Fitting a nanobody to a DUF982 domain-containing protein

How does a binder grip a surface that is oily in one place and charged on either side? The site on this DUF982 domain-containing protein from Phyllobacteriaceae posed that problem, with a hydrophobic helical patch lying between a lysine-bearing loop and a helix rich in acidic side chains. Covering the patch could mean stripping water from charged groups, which then need new partners. Every structure and outcome here came from a prediction model, and nothing was measured at the bench.

The target sequence: MAGEAAVQFSVSVWVRDGEIGVSPISTVEEALAFIKEWPVDKRGPLYFVASNSLESAVSKSIAADEARARFMDFCDEAGVLAEGRIAL

The starting nanobody: QVQLVESGGGLVQAGGSLRLSCAASGRTFSINSMGWFRQAPGKEREFVAAITRRRGTTYYADSVKGRFTISRDNAKNTVYLQMNSLKPEDTAVYYCAAEAVPRLQDGPPNPHTYWGQGTQVTVSS

This is the structural model for those sequences.
């Protein structure tokens, strides 16, 4: 259900869920929930880029798909991006 | 183990410029993203800028867009922050951060974040 807190991406981001599973991340709120679990000692520069962008998208300061692009960069560098990994 | 060493901080008048450098060293790691953060007295550390390794994509905090430029030299594992049009509000300790991935390991990549000791930037009015 789309509410004030659930802002849709135009295209989901697929992330690894365990060793063999993948899960779609389809909203800004889902992406925030995903990164909330990231260990503090592994939060690098792109974690903060993604986190700040997602929070801005919740407050509607930027578009959801702008935050999506930054979230994808974070996932790619963290090694958890499933979709778009053609060589997998 | 990765070590980050910042340099280039100092005292500068408002409207002036400084260039910060941060060199990363380590033979057992690949350096992925690099970035700059800052912490003013009595405030939380905040993100300033980041740059990715492969595509060189840059990201900036809104407060510094148009004034600061991040760049990197991958051959030297060094990141730079060119700071122009400096304001008293930019006064802070500036920290370098880098995401480093160990050389080939069993299983998925396991990146870690390393931090420098910081360099003071003071902008006088």

Residues are numbered sequentially along each chain, without an antibody numbering scheme. At the start, the binder's framework residues Phe37 and Phe47 covered target Pro45, Phe48 and Val49. Binder Ser33 and Tyr59 lay against target Leu46 and hydrogen-bonded to Glu77 and Asp73, respectively, while CDR3 met the target loop from Lys42 to Gly44. Each mutant was compared with the parent sequence, meaning the best design up to that point.

The first mutant, T57S/Y59R/N110M, badly underperformed in silico, and no reliable complex was predicted. In CDR2, Thr57 had made no lasting contact, but Tyr59 had spanned target Leu46, Val49 and Arg70 while bonding to Asp73. In CDR3, Asn110 had hydrogen-bonded to target Lys42. Losing an aromatic ring and bringing a positive charge near Arg70 could both have hurt, though no single swap could be blamed.

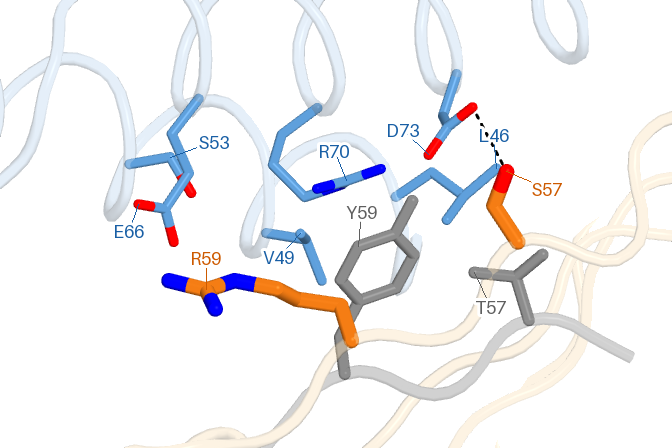
Y59R and T57S near target Leu46, Val49, Arg70 and Asp73, with old side chains in gray, new ones in orange and target residues in blue. Throughout, dashed lines are the polar contacts of just the one model drawn; the text follows the consensus of the predictions, so the two can differ.

G35V also sharply reduced predicted binding. Gly35, in CDR1, had only grazed target Pro45, and with valine there the model could not place the binder with confidence. A branched side chain probably crowded a spot where the proline needed to sit close.

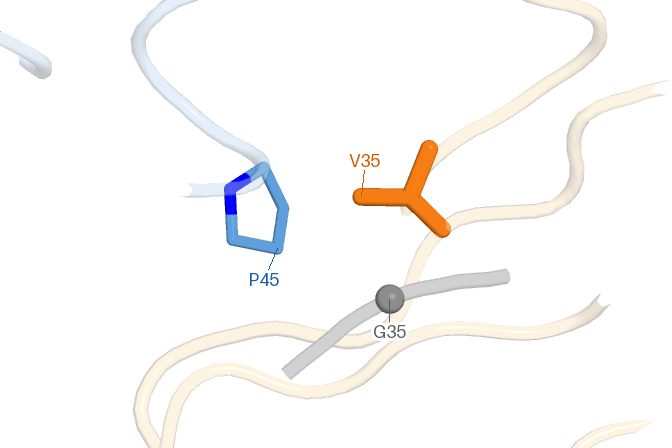
G35V beside target Pro45.

T52Y, in CDR2, gave a better predicted binder. Threonine had rested against target Leu46 and Glu77; tyrosine kept those contacts and reached far enough to hydrogen-bond to Asp76. Binder Arg54 and Arg55 also formed salt bridges with Asp76, and binder Glu99 settled against Glu77. The longer side chain seemed to help CDR2 engage the acidic helix, and this mutant became the parent sequence.

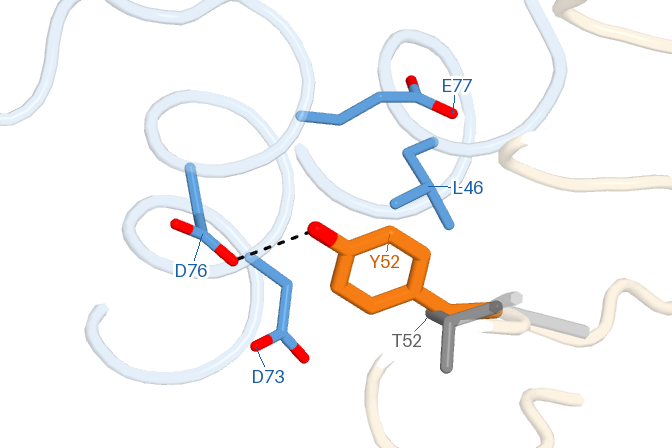
T52Y among target Leu46, Asp73, Asp76 and Glu77.

With N110Y, predicted binding was reduced. The asparagine's hydrogen bond to target Lys42 vanished, and tyrosine found no stable partner. Nearby, binder Pro111 lost its backbone bond to Lys42, and Thr113 let go of target Arg43 and Gly44, suggesting that this stretch of CDR3 had loosened.

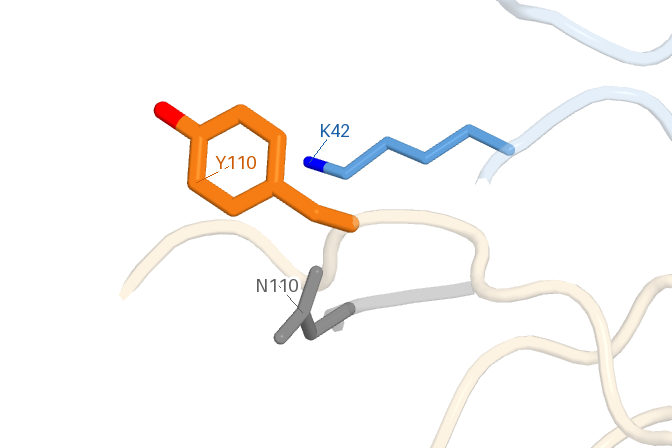
N110Y next to target Lys42.

N32H, in CDR1, made a much poorer predicted binder. Histidine leaned on target Glu77 just as asparagine had. The backbone bond from binder Pro111 to target Lys42 disappeared, but new packing appeared elsewhere, and the contacts did not account for so large a drop.

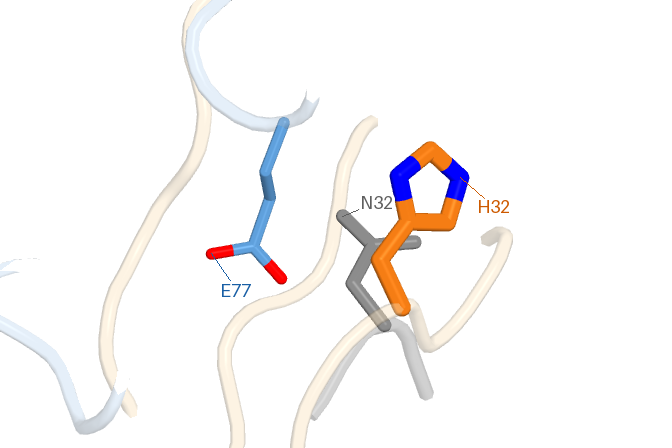
N32H against target Glu77.

A97G underperformed the parent sequence in silico. Both residues only brushed target Pro45 from the base of CDR3, so the contacts offered little explanation. Removing the methyl group may have left a small void or made the loop more flexible.

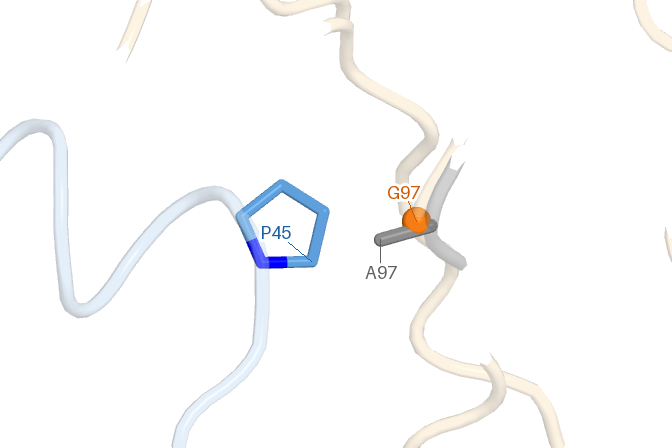
A97G near target Pro45.

Predicted binding fell with Y52F as well. Phenylalanine packed against target Leu46, Asp73, Asp76 and Glu77, but without a hydroxyl it could not hydrogen-bond to Asp76. Because the two side chains differ only by that group, the result suggested that a ring among these carboxylates benefits from a polar tip.

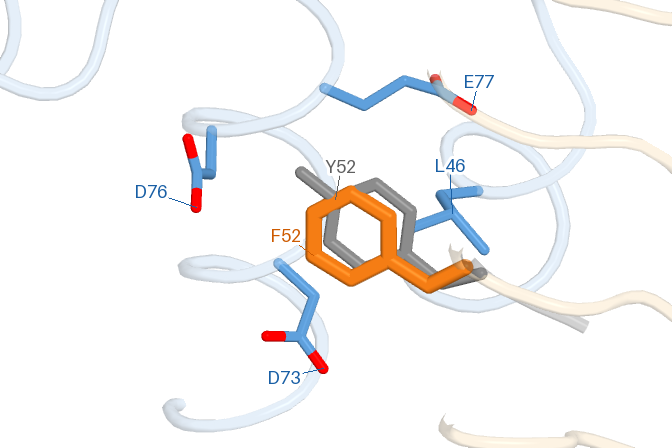
Y52F with target Leu46, Asp73, Asp76 and Glu77.

N110P produced a far poorer predicted binder. Like tyrosine at this position, proline gave up the bond to target Lys42, and binder Pro111 and Thr113 lost the same links to the target loop. A rigid residue between two existing prolines may also have distorted CDR3, which would fit the larger penalty.

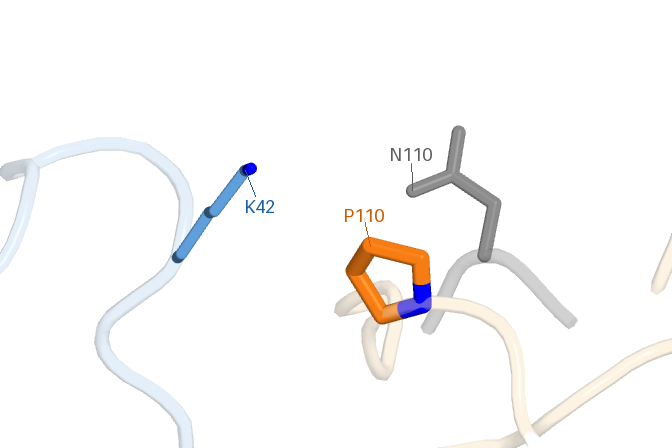
N110P beside target Lys42.

Q105D left predicted binding essentially unchanged. Neither side chain at this CDR3 position made lasting contact with the target. Binder Thr113 shifted its packing from target Arg43 to Lys42, and Pro111 lost its backbone bond to Lys42, so that bond did not appear essential.

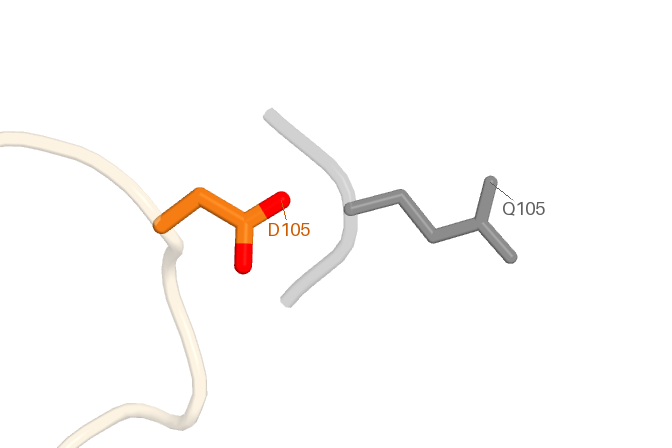
Q105D, with the old binder laid onto the new pose and no target residue close enough to be drawn.

N110D outperformed the parent sequence in silico. Aspartate is nearly the same shape as asparagine, but its charge turned the hydrogen bond with target Lys42 into a salt bridge. Taken with the tyrosine and proline mutants, this pointed to a position that needs a partner for the lysine, preferably a negative one. The swap was carried forward alongside T52Y.

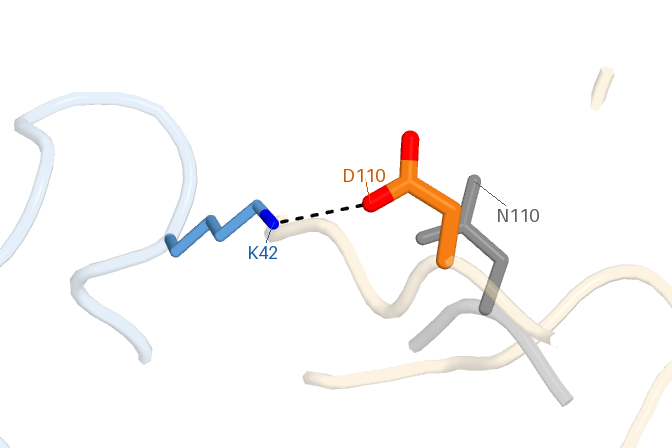
N110D with target Lys42.

For Y52R/Y59L/A97R, predicted binding was greatly reduced, and no dependable binding mode emerged. The mutant removed both CDR2 tyrosines, which had covered target Leu46 and bonded to Asp73, Asp76 and the Glu77 backbone. It also put a long, charged side chain where Ala97 had packed on target Pro45. Any of these could have been damaging, and their effects could not be separated.

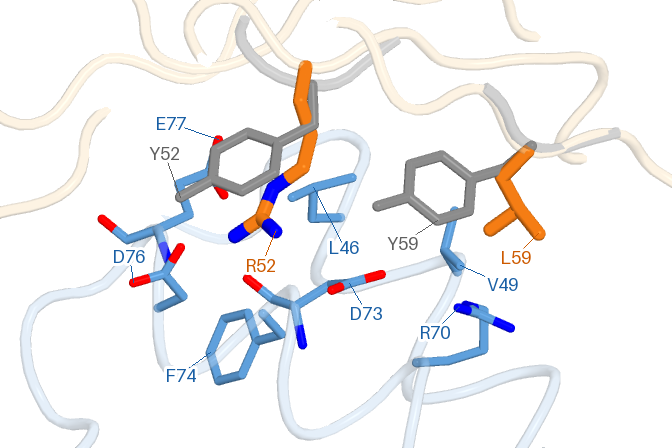
Y52R and Y59L, laid onto the earlier design's pose, near target Leu46, Val49, Arg70, Asp73, Asp76 and Glu77.

A97M performed about as well as the parent sequence in silico. Methionine extended alanine's contact with target Pro45 to Gly44 and Phe48. Meanwhile, binder Ser33 moved from target Leu46 to Pro45, and Thr113 traded its bond to the Gly44 backbone for one to the Asp41 backbone. The gains and losses may have cancelled, and Ala97 stayed.

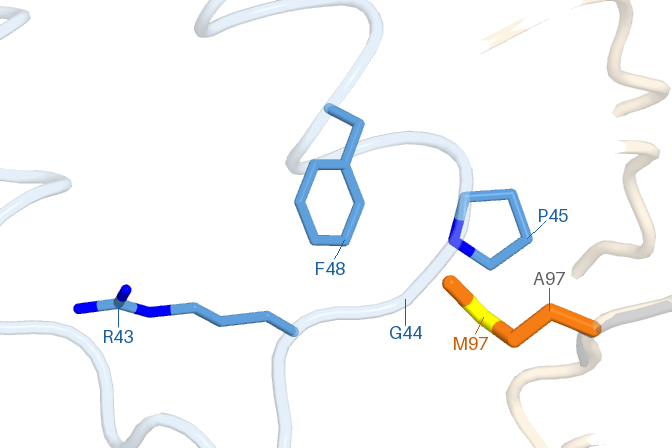
A97M near target Arg43, Gly44, Pro45 and Phe48.

Predicted binding improved with N32K/E99Q/P111L. Lys32 kept asparagine's packing against target Glu77, bringing a positive charge to the area without forming a salt bridge. In CDR3, Gln99 still touched Glu77, shed the glutamate's negative charge and added a hydrogen bond to the backbone of target Lys42. Leu111 packed against target Ala78, whereas proline had only skimmed Lys42. This mutant alone could not show which swap mattered, and all three entered the parent sequence.

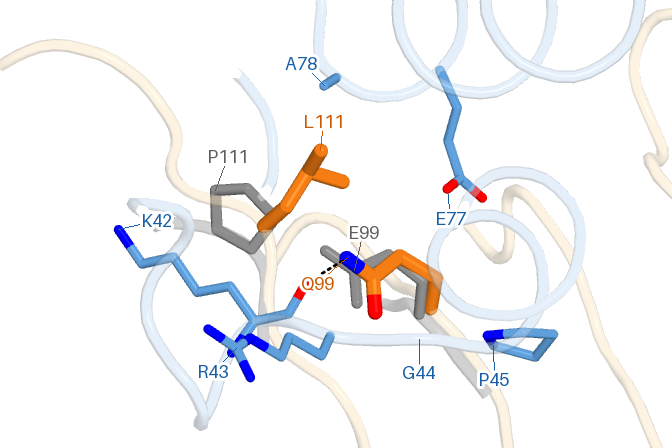
E99Q and P111L among target Lys42, Arg43, Gly44, Pro45, Glu77 and Ala78.

H112Q made no real difference to predicted binding. Histidine at this CDR3 position had grazed target Asp41, and glutamine grazed Lys42 instead. Binder Gln99 gained a bond to the target's Gly44 backbone while Thr113 lost its backbone pairing with Asp41, apparently an even exchange.

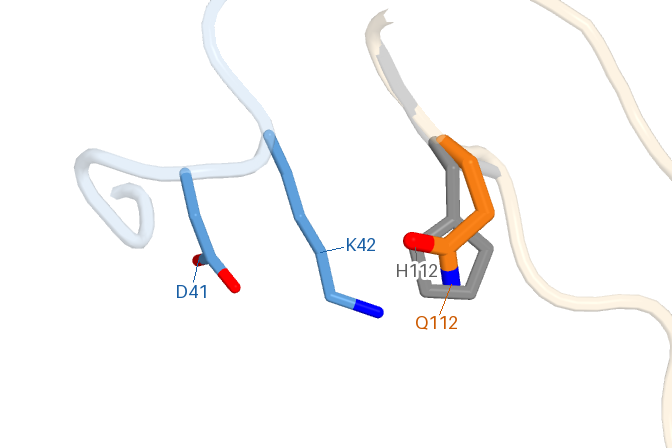
H112Q beside target Asp41 and Lys42.

Q105P/P109L/H112Q likewise matched the parent sequence in silico. Positions 105 and 109 had no lasting target contact before or after, and Gln112 came with the same exchange of hydrogen bonds as it had alone. This outlying part of CDR3 seemed to tolerate gaining one proline and losing another.

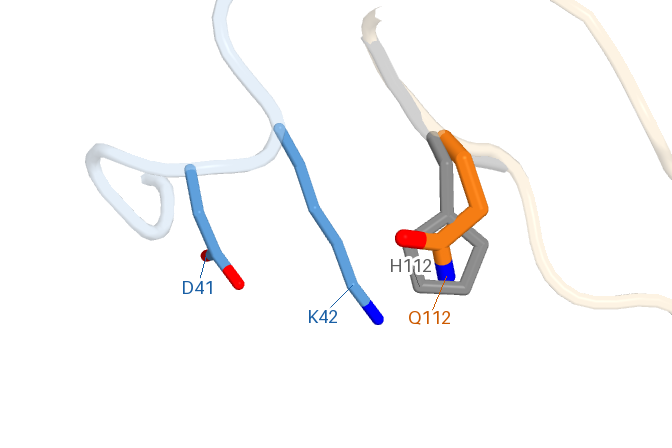
H112Q in the triple mutant, near target Asp41 and Lys42.

After M34V, in CDR1, predicted binding was about the same. Methionine and valine each made only glancing contact with target Pro45, probably because this side chain usually faces the nanobody's core. The backbone bond between binder Thr113 and target Asp41 was again lost without evident cost.

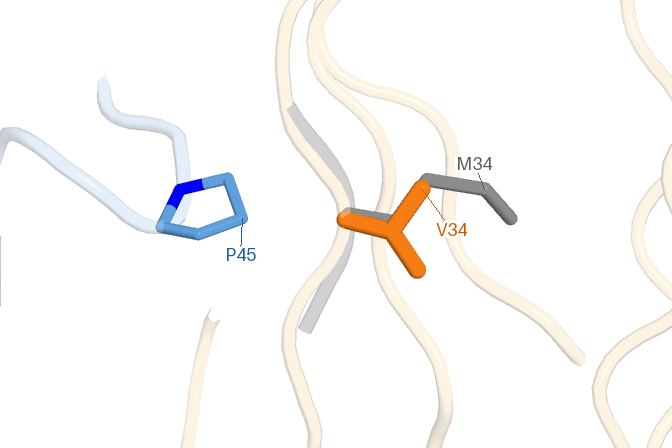
M34V near target Pro45.

R53V/D106G/P108G was neither a better nor a poorer predicted binder. None of these positions, one in CDR2 and two in CDR3, engaged the target steadily in either form. Unlike its neighbor Arg54, binder Arg53 had no salt bridge with the target to lose.

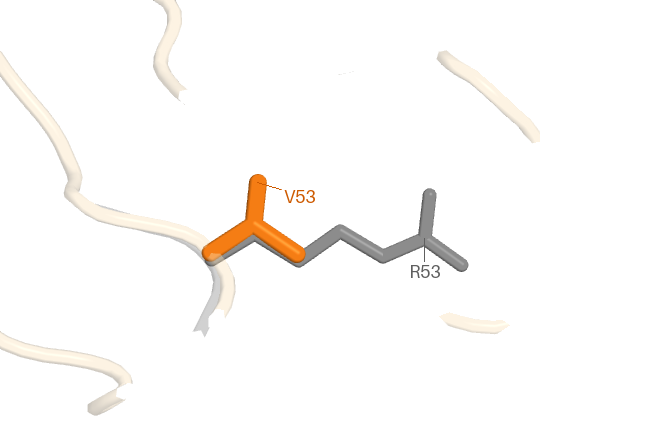
R53V, with no target residue close enough to be drawn.

Q99E, which restored the original glutamate, reduced predicted binding. The side chain still packed against target Glu77, but now set one negative charge close to another. It also lost the bond to the target's Lys42 backbone, which an amide can donate and a carboxylate cannot. This reversal showed that Gln99 contributed in the parent sequence, while leaving the roles of Lys32 and Leu111 unresolved.

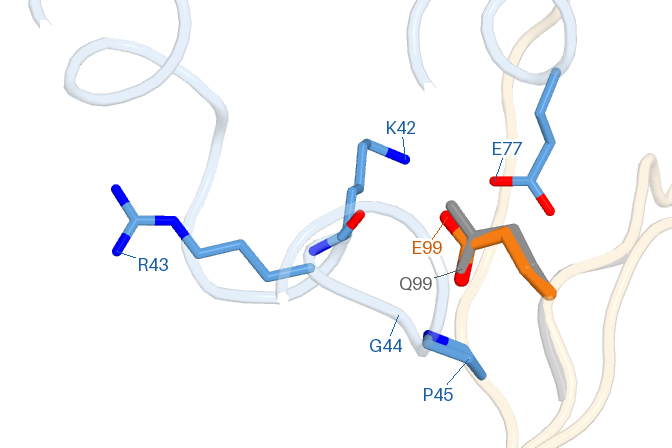
Q99E with target Lys42, Arg43, Gly44, Pro45 and Glu77.

The best design was therefore N32K/T52Y/E99Q/N110D/P111L, a far better predicted binder than the starting nanobody, with a confidently modelled interface.

Its sequence: QVQLVESGGGLVQAGGSLRLSCAASGRTFSIKSMGWFRQAPGKEREFVAAIYRRRGTTYYADSVKGRFTISRDNAKNTVYLQMNSLKPEDTAVYYCAAQAVPRLQDGPPDLHTYWGQGTQVTVSS

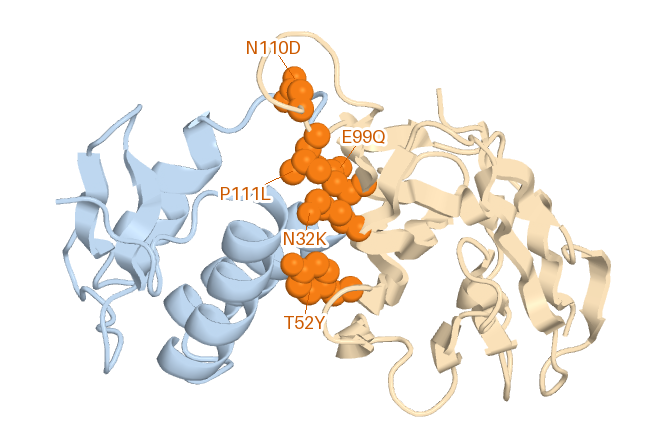
The whole final complex, with the target in pale blue, the binder in pale orange and side chains that differ from the start as orange spheres.

For this target, the predictions favored aromatic cover over the hydrophobic patch and well-matched polar partners around it. Binder Phe37 and Phe47, never varied, covered target Pro45, Phe48 and Val49. Tyr52 and Tyr59 lay over target Leu46 and bonded to Asp76 and Asp73, although only position 52 was tested alone, where tyrosine beat both threonine and phenylalanine. Binder Arg54 paired with target Asp76, Ser33 bonded to Glu77, and Thr113 held the backbone of the target loop.

The clearest charge preferences were for an acidic side chain at binder position 110, facing target Lys42, and a neutral amide at 99, beside target Glu77. Lys32 and Leu111 were compatible with the best design, but neither was shown to help alone. The predictions argued against valine in place of Gly35, histidine at 32, glycine at 97, a negative charge at 99, and residues at 110 that cannot pair with the lysine. Swaps confined to positions with no lasting target contact made little difference, so the modelled gains lay in matching the charged and polar groups at the rim of the patch.